Target, a PRD domain-containing protein from Tepidanaerobacter syntrophicus: MDYMSVVQKEMQLNTEEISELKSFMERLISESQKEGIHFSESRKIAVAAHYISLIRRLKAGEYLPEMDLSAVKSQLDGKIMDIALKSAEPIFSKYNLDVDEREVILIATHIGAAKEEQNKSEINSLEEGKL

Starting antibody Fv: VH: QVQLVQSGAEVKKPGSSVKVSCKASGYALFDFDINWVRQAPGQGLEWIGQIDFFISKTNYNAKFQGRVTITVDKSTTTAYMELSSLRSEDTAVYFCAGSPSFAYSDVLDYWGQGTTVTVSS VL: DIQMTQSPSSLSASVGDRVTITCKASQDINDYLAWYQQKPGKAPKFLIYYLRKFKWGVPDRFSGSGSGTDFTLTISSLQPEDFATYFCQQDYDDPPTFGQGTKLEIK

Co-folded model of the target and the binder:
Amino acid sequence: MDYMSVVQKEMQLNTEEISELKSFMERLISESQKEGIHFSESRKIAVAAHYISLIRRLKAGEYLPEMDLSAVKSQLDGKIMDIALKSAEPIFSKYNLDVDEREVILIATHIGAAKEEQNKSEINSLEEGKL
Amino acid sequence: QVQLVQSGAEVKKPGSSVKVSCKASGYALFDFDINWVRQAPGQGLEWIGQIDFFISKTNYNAKFQGRVTITVDKSTTTAYMELSSLRSEDTAVYFCAGSPSFAYSDVLDYWGQGTTVTVSS
Amino acid sequence: DIQMTQSPSSLSASVGDRVTITCKASQDINDYLAWYQQKPGKAPKFLIYYLRKFKWGVPDRFSGSGSGTDFTLTISSLQPEDFATYFCQQDYDDPPTFGQGTKLEIK
């Protein structure tokens, strides 16, 4: 079952949410690929679920709890932050809201996790080839 | 902020089972894997397995495969670890620990307080 | 499984001393290493991930170094609150595995 089907089933997405998720994931994957970053199916599920939670918070007028993200932000490079911003900005614009940097940082952590998972996989393949 | 609160100490007989709970608080459950790690008296740490809260996908240390079951109850934001066929060498402090995605690493950043499980005749 | 071997098993030192703890992996782990601090009766506390990366709020006196199979945690000027057991952990390959620990005692 692909990641879209998993998230639709587990979060009981409505038609609007399916459309928004598809648009977001297409942007996220496309922008990430420009920087050589590819997502596993598990990581696609995780970031997709996060994005639906973001949409639902925005509709409910809810905000993330207070959190100190300065250490997390310092671990993210600017290209990863730019990808996250480009991918998420349209939903803020749709609701006439200023972009919430905390939300962008959290999406960026999924991109960073995908990059790190990919780096471990590439290293393992090179080491196996040496044998 | 994420906090992990575990169930209380257990005294068990060999051959029985124990089920330890780990209640997560804080609203980032989709961003966590919950890991279970144990520490025998005077010894180091041993990873038992993990579960993804969202899809309930598990990954077990082969050493425990067949004796451990890790589950999640999303409605109460609680993870469980059940270890069966208990032996005296399973006497340990059992920890749950989280690796939040916003640190984008597999390190164990948040820890429960631990649950002492004693297996004795 | 990748075995993680720490040395020394225990160490006595005075406040202000420079302390070095080593961790050796049974195979190359490509710098996927973390250090944890554990005080008696408490859960471990994450300290350092991937050489020199720090969790927020970790004192500057803690540093990590090394590569491949050989890694070092250094405390540049030991403080009374640094009395603890320290563990390394690899997260390169499954299962994640820990060193047996180094107990740091203050003279």
């Amino acid at each position: 079952m692909d990641y879209m089907s998993v998230v639709q089933k587990e979060m009981q997405l409505n038609t609007e949410e399916i459309s928004e998720l598809k648009s977001f994931m297409e942007r996220l994957i496309s922008e990430s690929q420009k920087e050589g970053i590819h997502f596993s199916e598990s990581r696609k599920i995780a970031v997709a679920a996060h994005y639906i939670s973001l949409i639902r918070r925005l509709k409910a007028g809810e905000y993330l709890p207070e959190m100190d993200l300065s250490a997390v932000k310092s671990q993210l490079d600017g290209k990863i932050m730019d990808i996250a911003l480009k991918s998420a900005e349209p939903i803020f614009s749709k609701y006439n809201l200023d972009v919430d940097e905390r939300e962008v940082i959290l999406i960026a952590t999924h991109i960073g996790a995908a990059k790190e998972e990919q780096n471990k996989s590439e290293i393992n393949s090179l080491e196996e080839g040496k044998l | 902020q994420v906090q992990l609160v575990q169930s209380g100490a257990e005294v068990k007989k060999p051959g029985s089972s124990v089920k330890v709970s780990c209640k997560a608080s804080g609203y980032a459950l989709f961003d966590f894997d919950i890991n279970w790690v144990r520490q025998a008296p005077g010894q180091g740490l041993e990873w038992i397995g993990q579960i993804d809260f969202f899809i309930s996908k598990t990954n077990y240390n082969a050493k425990f495969q067949g004796r451990v079951t890790i589950t999640v109850d999303k409605s109460t934001t609680t993870a469980y670890m059940e270890l069966s066929s208990l032996r005296s060498e399973d006497t340990a402090v059992y920890f749950c620990a989280g690796s939040p995605s916003f640190a984008y690493s597999d390190v164990l950043d948040y820890w429960g307080q631990g649950t002492t499980v004693t297996v004795s005749s | 499984d990748i075995q993680m071997t720490q040395s020394p098993s225990s160490l006595s030192a005075s406040v202000g001393d420079r302390v070095t703890i080593t961790c050796k992996a049974s195979q190359d782990i490509n710098d996927y290493l973390a250090w944890y601090q554990q005080k008696p009766g408490k859960a471990p506390k994450f300290l350092i991930y991937y050489l020199r990366k720090f969790k927020w709020g970790v004192p500057d006196r803690f540093s990590g170094s090394g590569s491949g199979t050989d890694f070092t945690l250094t405390i540049s000027s030991l403080q009374p609150e640094d009395f603890a057991t320290y563990f390394c952990q690899q997260d390169y390959d499954d299962p994640p595995t820990f060193g047996q620990g180094t107990k740091l005692e203050i003279k």

The site is largely helical. Heavy F54 lies against target E10, M11, I45 and A49, and heavy D31 hydrogen-bonds to target H50 and H110. CDR-H3 covers target Q75, L76, T109 and G112, while the light chain follows the target helix from E116 to E127.

Numbering is sequential along each chain. Antibody residues are marked heavy or light, and unmarked residues belong to the target. All structures and outcomes are computational predictions, not measurements. Each mutant is made from and compared with the parent, the best design so far.

## Mutant 1

Light R52E/Y92L changes an arginine without stable target contacts and a CDR-L3 tyrosine that rests on I123 and hydrogen-bonds to N124 and E127. The mutant ranks far higher and becomes the parent. The leucine lies against K120 and I123, with a backbone hydrogen bond to N124. In CDR-L2, light K53 gains a backbone bond to Q75 and light W56 meets V72. Leucine may suit the nonpolar parts of the helix, but light E52, though not in contact, could help indirectly.

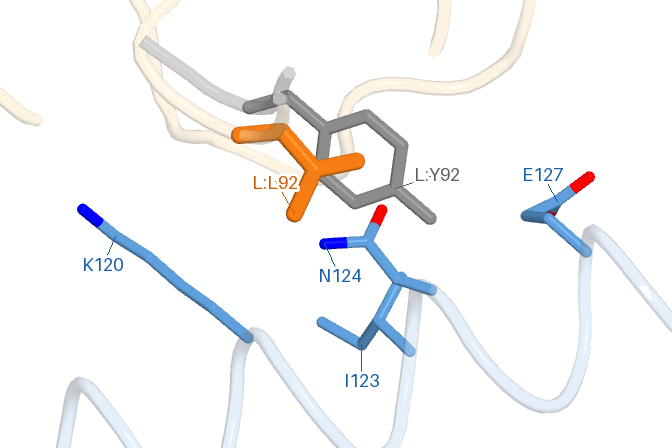
Light Y92L beside K120, I123, N124 and E127, with the old side chain gray, the new one orange and target residues blue. Dashes in these pictures mark polar contacts in a single prediction; only those that persist from model to model count as bonds in the text.

## Mutant 2

Light L92N/D93T replaces that leucine and the neighboring aspartate, which rests on N124. The pair ranks lower. Both new side chains only graze the helix, suggesting that polar asparagine cannot reproduce leucine's packing.

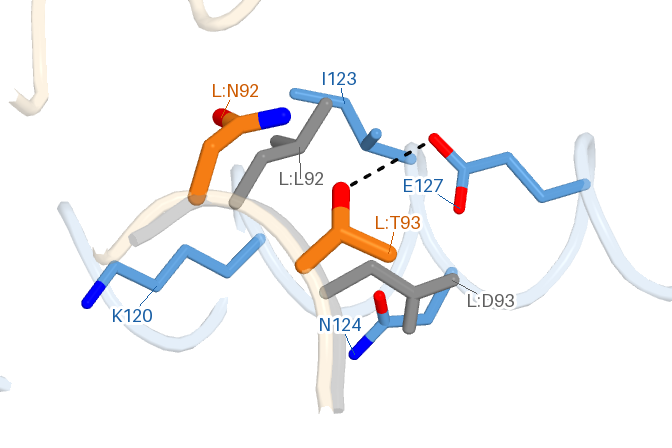
Light L92N/D93T with K120, I123, N124 and E127.

## Mutant 3

In heavy F30Y/F102E, the first phenylalanine brushes S53; the second, in CDR-H3, contacts L106 and H110 and bonds through its backbone to T109. The ranking is essentially unchanged, and the parent stays. The tyrosine skims M11 and S53, and the glutamate skims V72 and T109. The CDR-H3 ring seems dispensable here, perhaps because heavy Y104 gains contact with Q75.

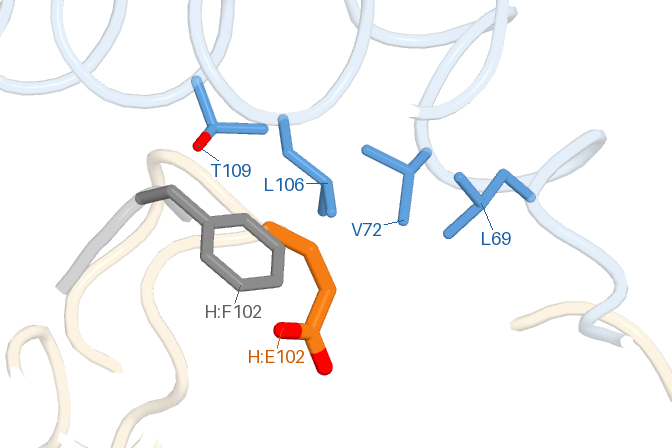
Heavy F102E with L69, V72, L106 and T109, the old binder superimposed on the new pose.

## Mutant 4

Heavy Y27T and light L92Q replace a CDR-H1 tyrosine touching M67 and the leucine on K120 and I123. The combination is predicted to be severely damaging. No reliable pose emerges, so lost hydrophobic packing is only a possible explanation.

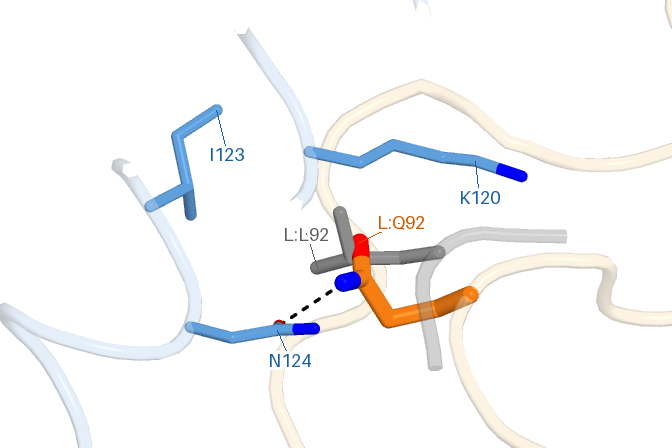
Light L92Q with K120, I123 and N124.

## Mutant 5

Heavy F54Y adds a hydroxyl to the CDR-H2 ring on E10, M11, I45 and A49, while light L92A shortens the leucine on K120 and I123. This mutant is far inferior by the score. The tyrosine keeps only M11 and A49, and the alanine scarcely reaches N124. Packing thins at both patches, and either loss could be responsible.

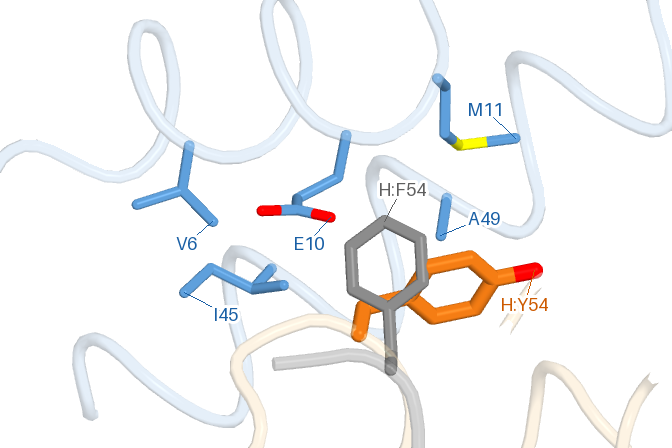
Heavy F54Y with V6, E10, M11, I45 and A49.

## Mutant 6

Light L92Y/D93S restores the original tyrosine in place of the leucine on K120 and I123, and swaps the aspartate on N124. It ranks below the parent. The tyrosine regains hydrogen bonds to N124 and E127 but misses K120, and the serine makes no lasting contact. Packing against K120 may matter more than those exposed polar bonds.

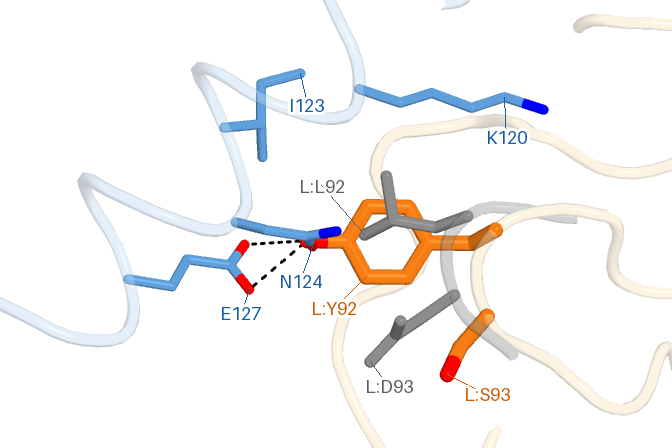
Light L92Y/D93S with K120, I123, N124 and E127.

## Mutant 7

Heavy Y27S removes the ring on M67, and light D93K reverses the charge beside N124. The swaps are predicted to be tolerated, without gain, and are not kept. The serine loses touch with the target, while the lysine still meets N124. Neither the M67 contact nor this negative charge appears essential.

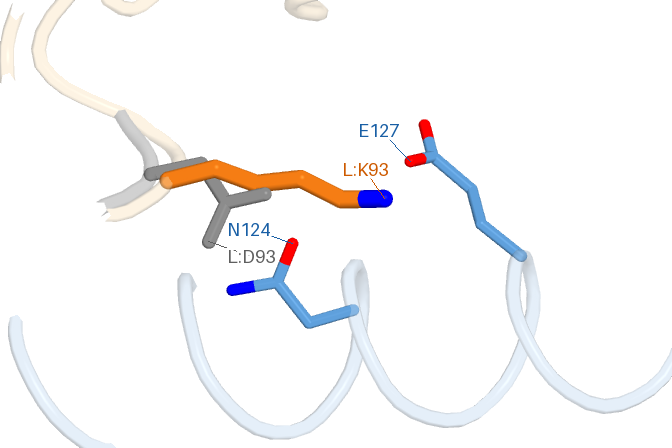
Light D93K with N124 and E127.

## Mutant 8

Heavy D31E/S101L alters a CDR-H1 aspartate hydrogen-bonded to H50 and a CDR-H3 serine whose backbone bonds to R43. Superior by the score, the mutant becomes the parent. Both bonds persist, while the longer glutamate also lies against H50 and the leucine reaches A46. Added packing with these polar bonds intact probably explains the gain, though neither swap is tested alone.

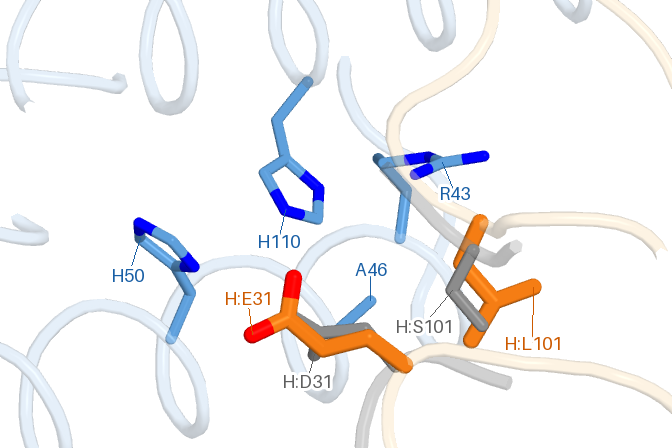
Heavy D31E/S101L with R43, A46, H50 and H110.

## Mutant 9

Heavy S105R and light D93S replace a CDR-H3 serine grazing K120 and the aspartate on N124. Together they are predicted to be advantageous, and both are carried forward. The arginine forms a salt bridge with E116, and the new serine hydrogen-bonds to N124. Light L92 also gains packing with N124, as does light F54 with Q75. Charge pairing plausibly helps, but the serine, which lacks this bond in mutant 6, may contribute.

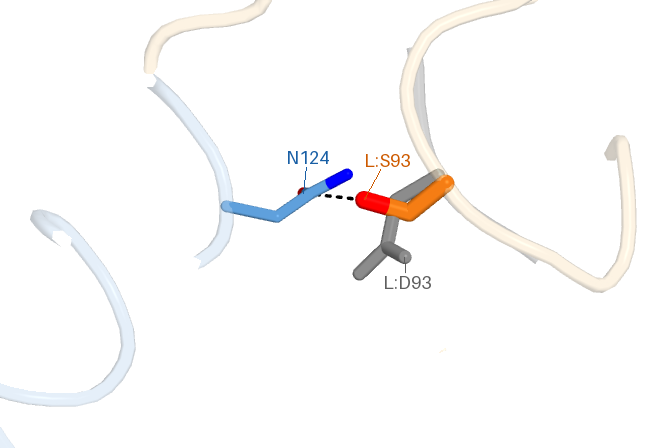
Light D93S with N124.

## Mutant 10

Heavy A103L enlarges an alanine just touching T109 and A113, and light D31E lengthens an aspartate with no persistent contact. The result ranks lower. Neither gains a contact, heavy F30 leaves A49 and S53, and the bridge from heavy R105 to E116 breaks. Extra bulk in CDR-H3 may displace its neighbors.

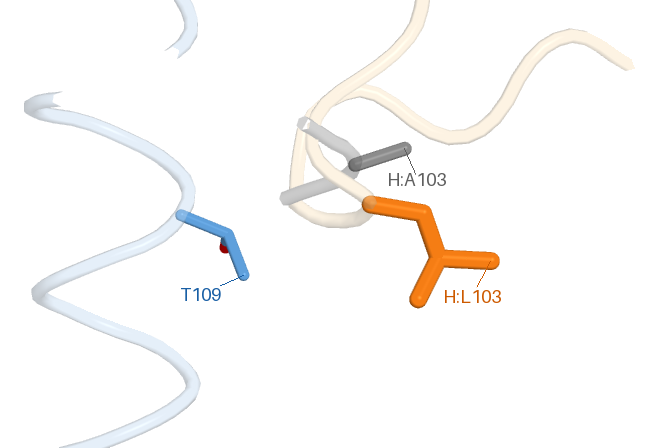
Heavy A103L with T109.

## Mutant 11

Heavy E31Q neutralizes the glutamate on H50, and light Q27N shortens a glutamine brushing E127. The ranking falls sharply. Heavy Q31 keeps the H50 contacts, but light N27 loses touch with the target. Despite new CDR-H3 contacts, heavy Y27 loses its bond to R57 and heavy F102 its hold on T109 and H110. An acid may be preferred near the histidines, although the local contacts do not explain so large a drop.

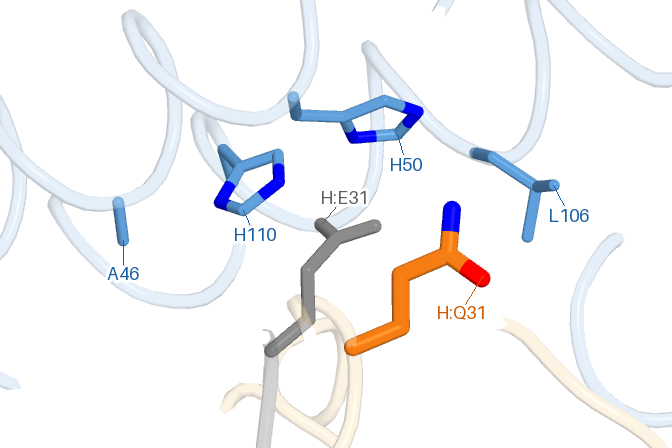
Heavy E31Q with A46, H50, L106 and H110.

## Mutant 12

Heavy F102L/Y104W changes the phenylalanine on L106, T109 and H110 and the tyrosine on L76 and G112. The mutant is inferior by the score. Tryptophan additionally covers Q75, T109 and A113, but the leucine disengages and heavy L101 loses its backbone bond to R43. The larger ring may gain its contacts at the expense of the rest of the loop.

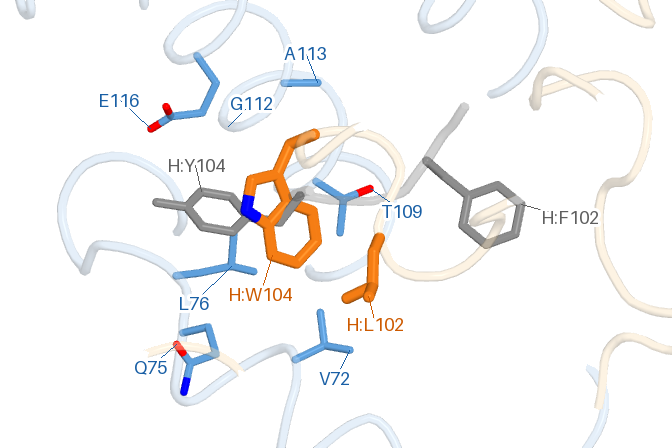
Heavy F102L/Y104W with V72, Q75, L76, T109, G112, A113 and E116.

## Mutant 13

Light K53R/L92W replaces the lysine whose backbone bonds to Q75 and the leucine on K120, I123 and N124. It ranks far lower. Tryptophan covers the same residues, but the arginine loses Q75, and the salt bridge from light D91 to K120 disappears. Light Y32 also leaves I123, so the bulky ring may crowd its surroundings.

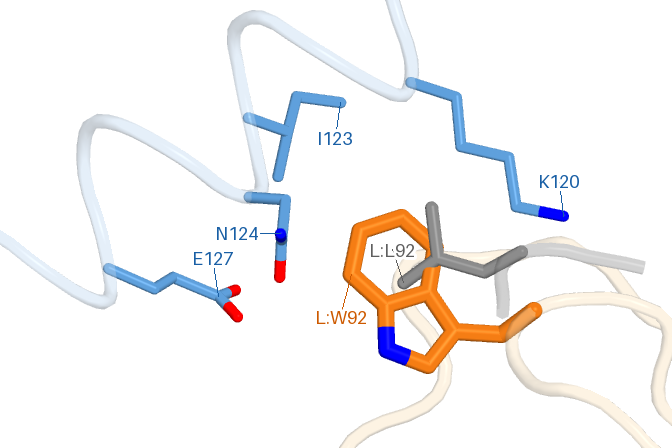
Light L92W with K120, I123, N124 and E127.

## Mutant 14

Heavy F102L and light D91G replace the ring on L106 and H110 and the aspartate paired with K120. The swaps are predicted to be damaging. Leucine retains only L106, and glycine only the backbone bond to K120. Heavy D106 now pairs with K120, but heavy R105 loses E116 and sits near the like-charged R43. Poorer packing and charge pairing may both contribute.

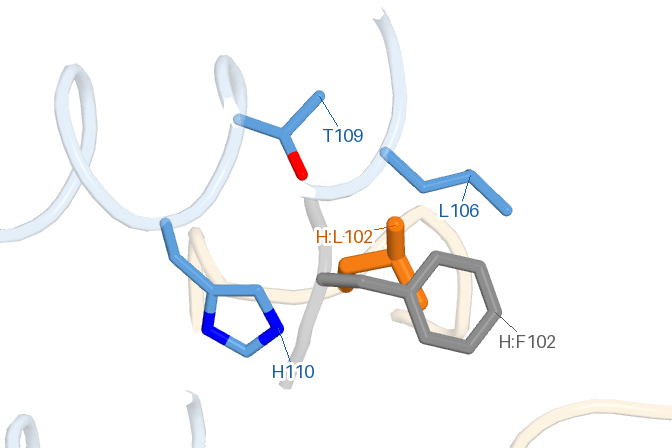
Heavy F102L with L106, T109 and H110.

## Mutant 15

Heavy A103T and light D91Y change the alanine near T109 and A113 and the aspartate bridging to K120. By the score, the mutant is far inferior. Threonine makes no stable contact, and tyrosine keeps just the backbone bond to K120. Heavy R105 loses E116, and heavy Y104 loses L76. The missing salt bridges are a likely cause.

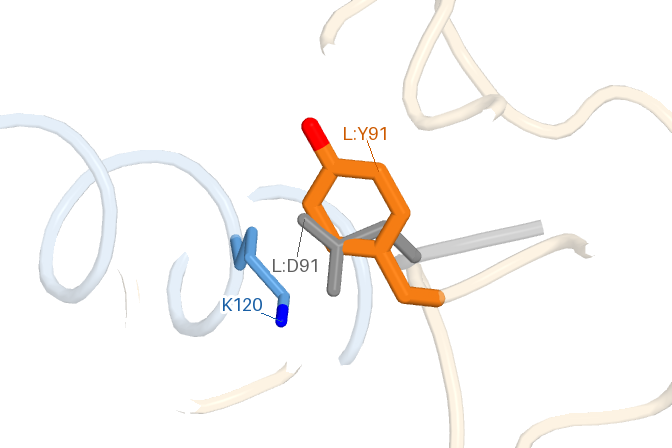
Light D91Y with K120.

## Mutant 16

Heavy L101I/Y104W alters the leucine contacting R43 and A46 and the tyrosine on L76 and G112. This pair ranks lower. Tryptophan adds Q75 and A113, but isoleucine holds neither of leucine's partners, and light F54 leaves Q75. Branching near the backbone may fit poorly, or the tryptophan may shift the loop, since the R43 bond also vanishes in mutant 12.

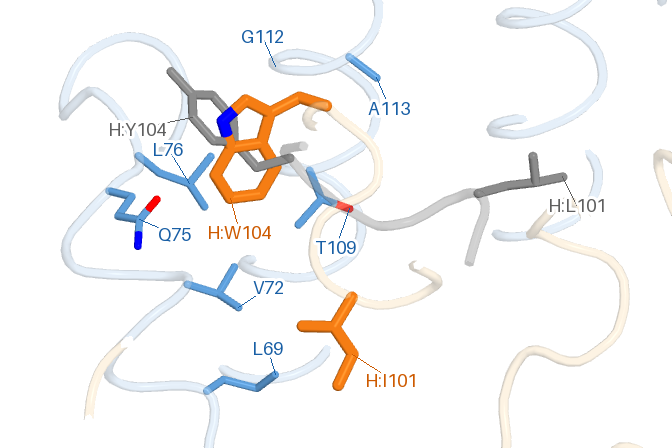
Heavy L101I/Y104W with L69, V72, Q75, L76, T109, G112 and A113.

## Resulting design

Mutant 9 is the best overall and ranks far above the start. It carries heavy D31E/S101L/S105R and light R52E/Y92L/D93S.

Its sequence: VH: QVQLVQSGAEVKKPGSSVKVSCKASGYALFEFDINWVRQAPGQGLEWIGQIDFFISKTNYNAKFQGRVTITVDKSTTTAYMELSSLRSEDTAVYFCAGSPLFAYRDVLDYWGQGTTVTVSS VL: DIQMTQSPSSLSASVGDRVTITCKASQDINDYLAWYQQKPGKAPKFLIYYLEKFKWGVPDRFSGSGSGTDFTLTISSLQPEDFATYFCQQDLSDPPTFGQGTKLEIK

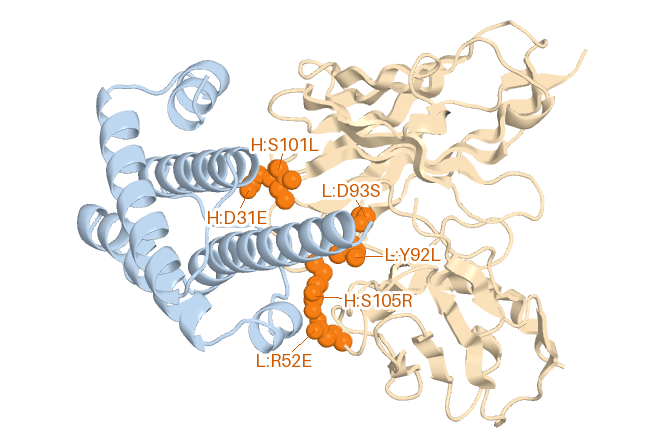
The whole final complex, with the target pale blue, the binder pale orange and side chains that differ from the start as orange spheres.

Because the swaps come in pairs, preferences at single positions are inferences. Along the target helix from E116 to N124, the predictions favor a medium-sized hydrophobic residue, light L92, against K120 and I123. Complementary charges support it, with light D91 facing K120 and heavy R105 facing E116. Light position 93 is more permissive, and serine there can bond to N124.

Elsewhere, they favor an acid at heavy 31 beside H50, leucine at heavy 101 over A46, and phenylalanine at heavy 54 on the M11, I45 and A49 patch. CDR-H3 fares best with a small residue at heavy 103 and tyrosine at heavy 104 against L76. Heavy F102 packs well, although a mutant with glutamate there is tolerated and those with leucine rank lower.

The predictions argue against polar, tiny or aromatic side chains at light 92, removal of the acids at heavy 31 and light 91, and added bulk at heavy 103 or 104. Larger side chains appear useful here when they add contact while leaving neighboring hydrogen bonds and salt bridges in place.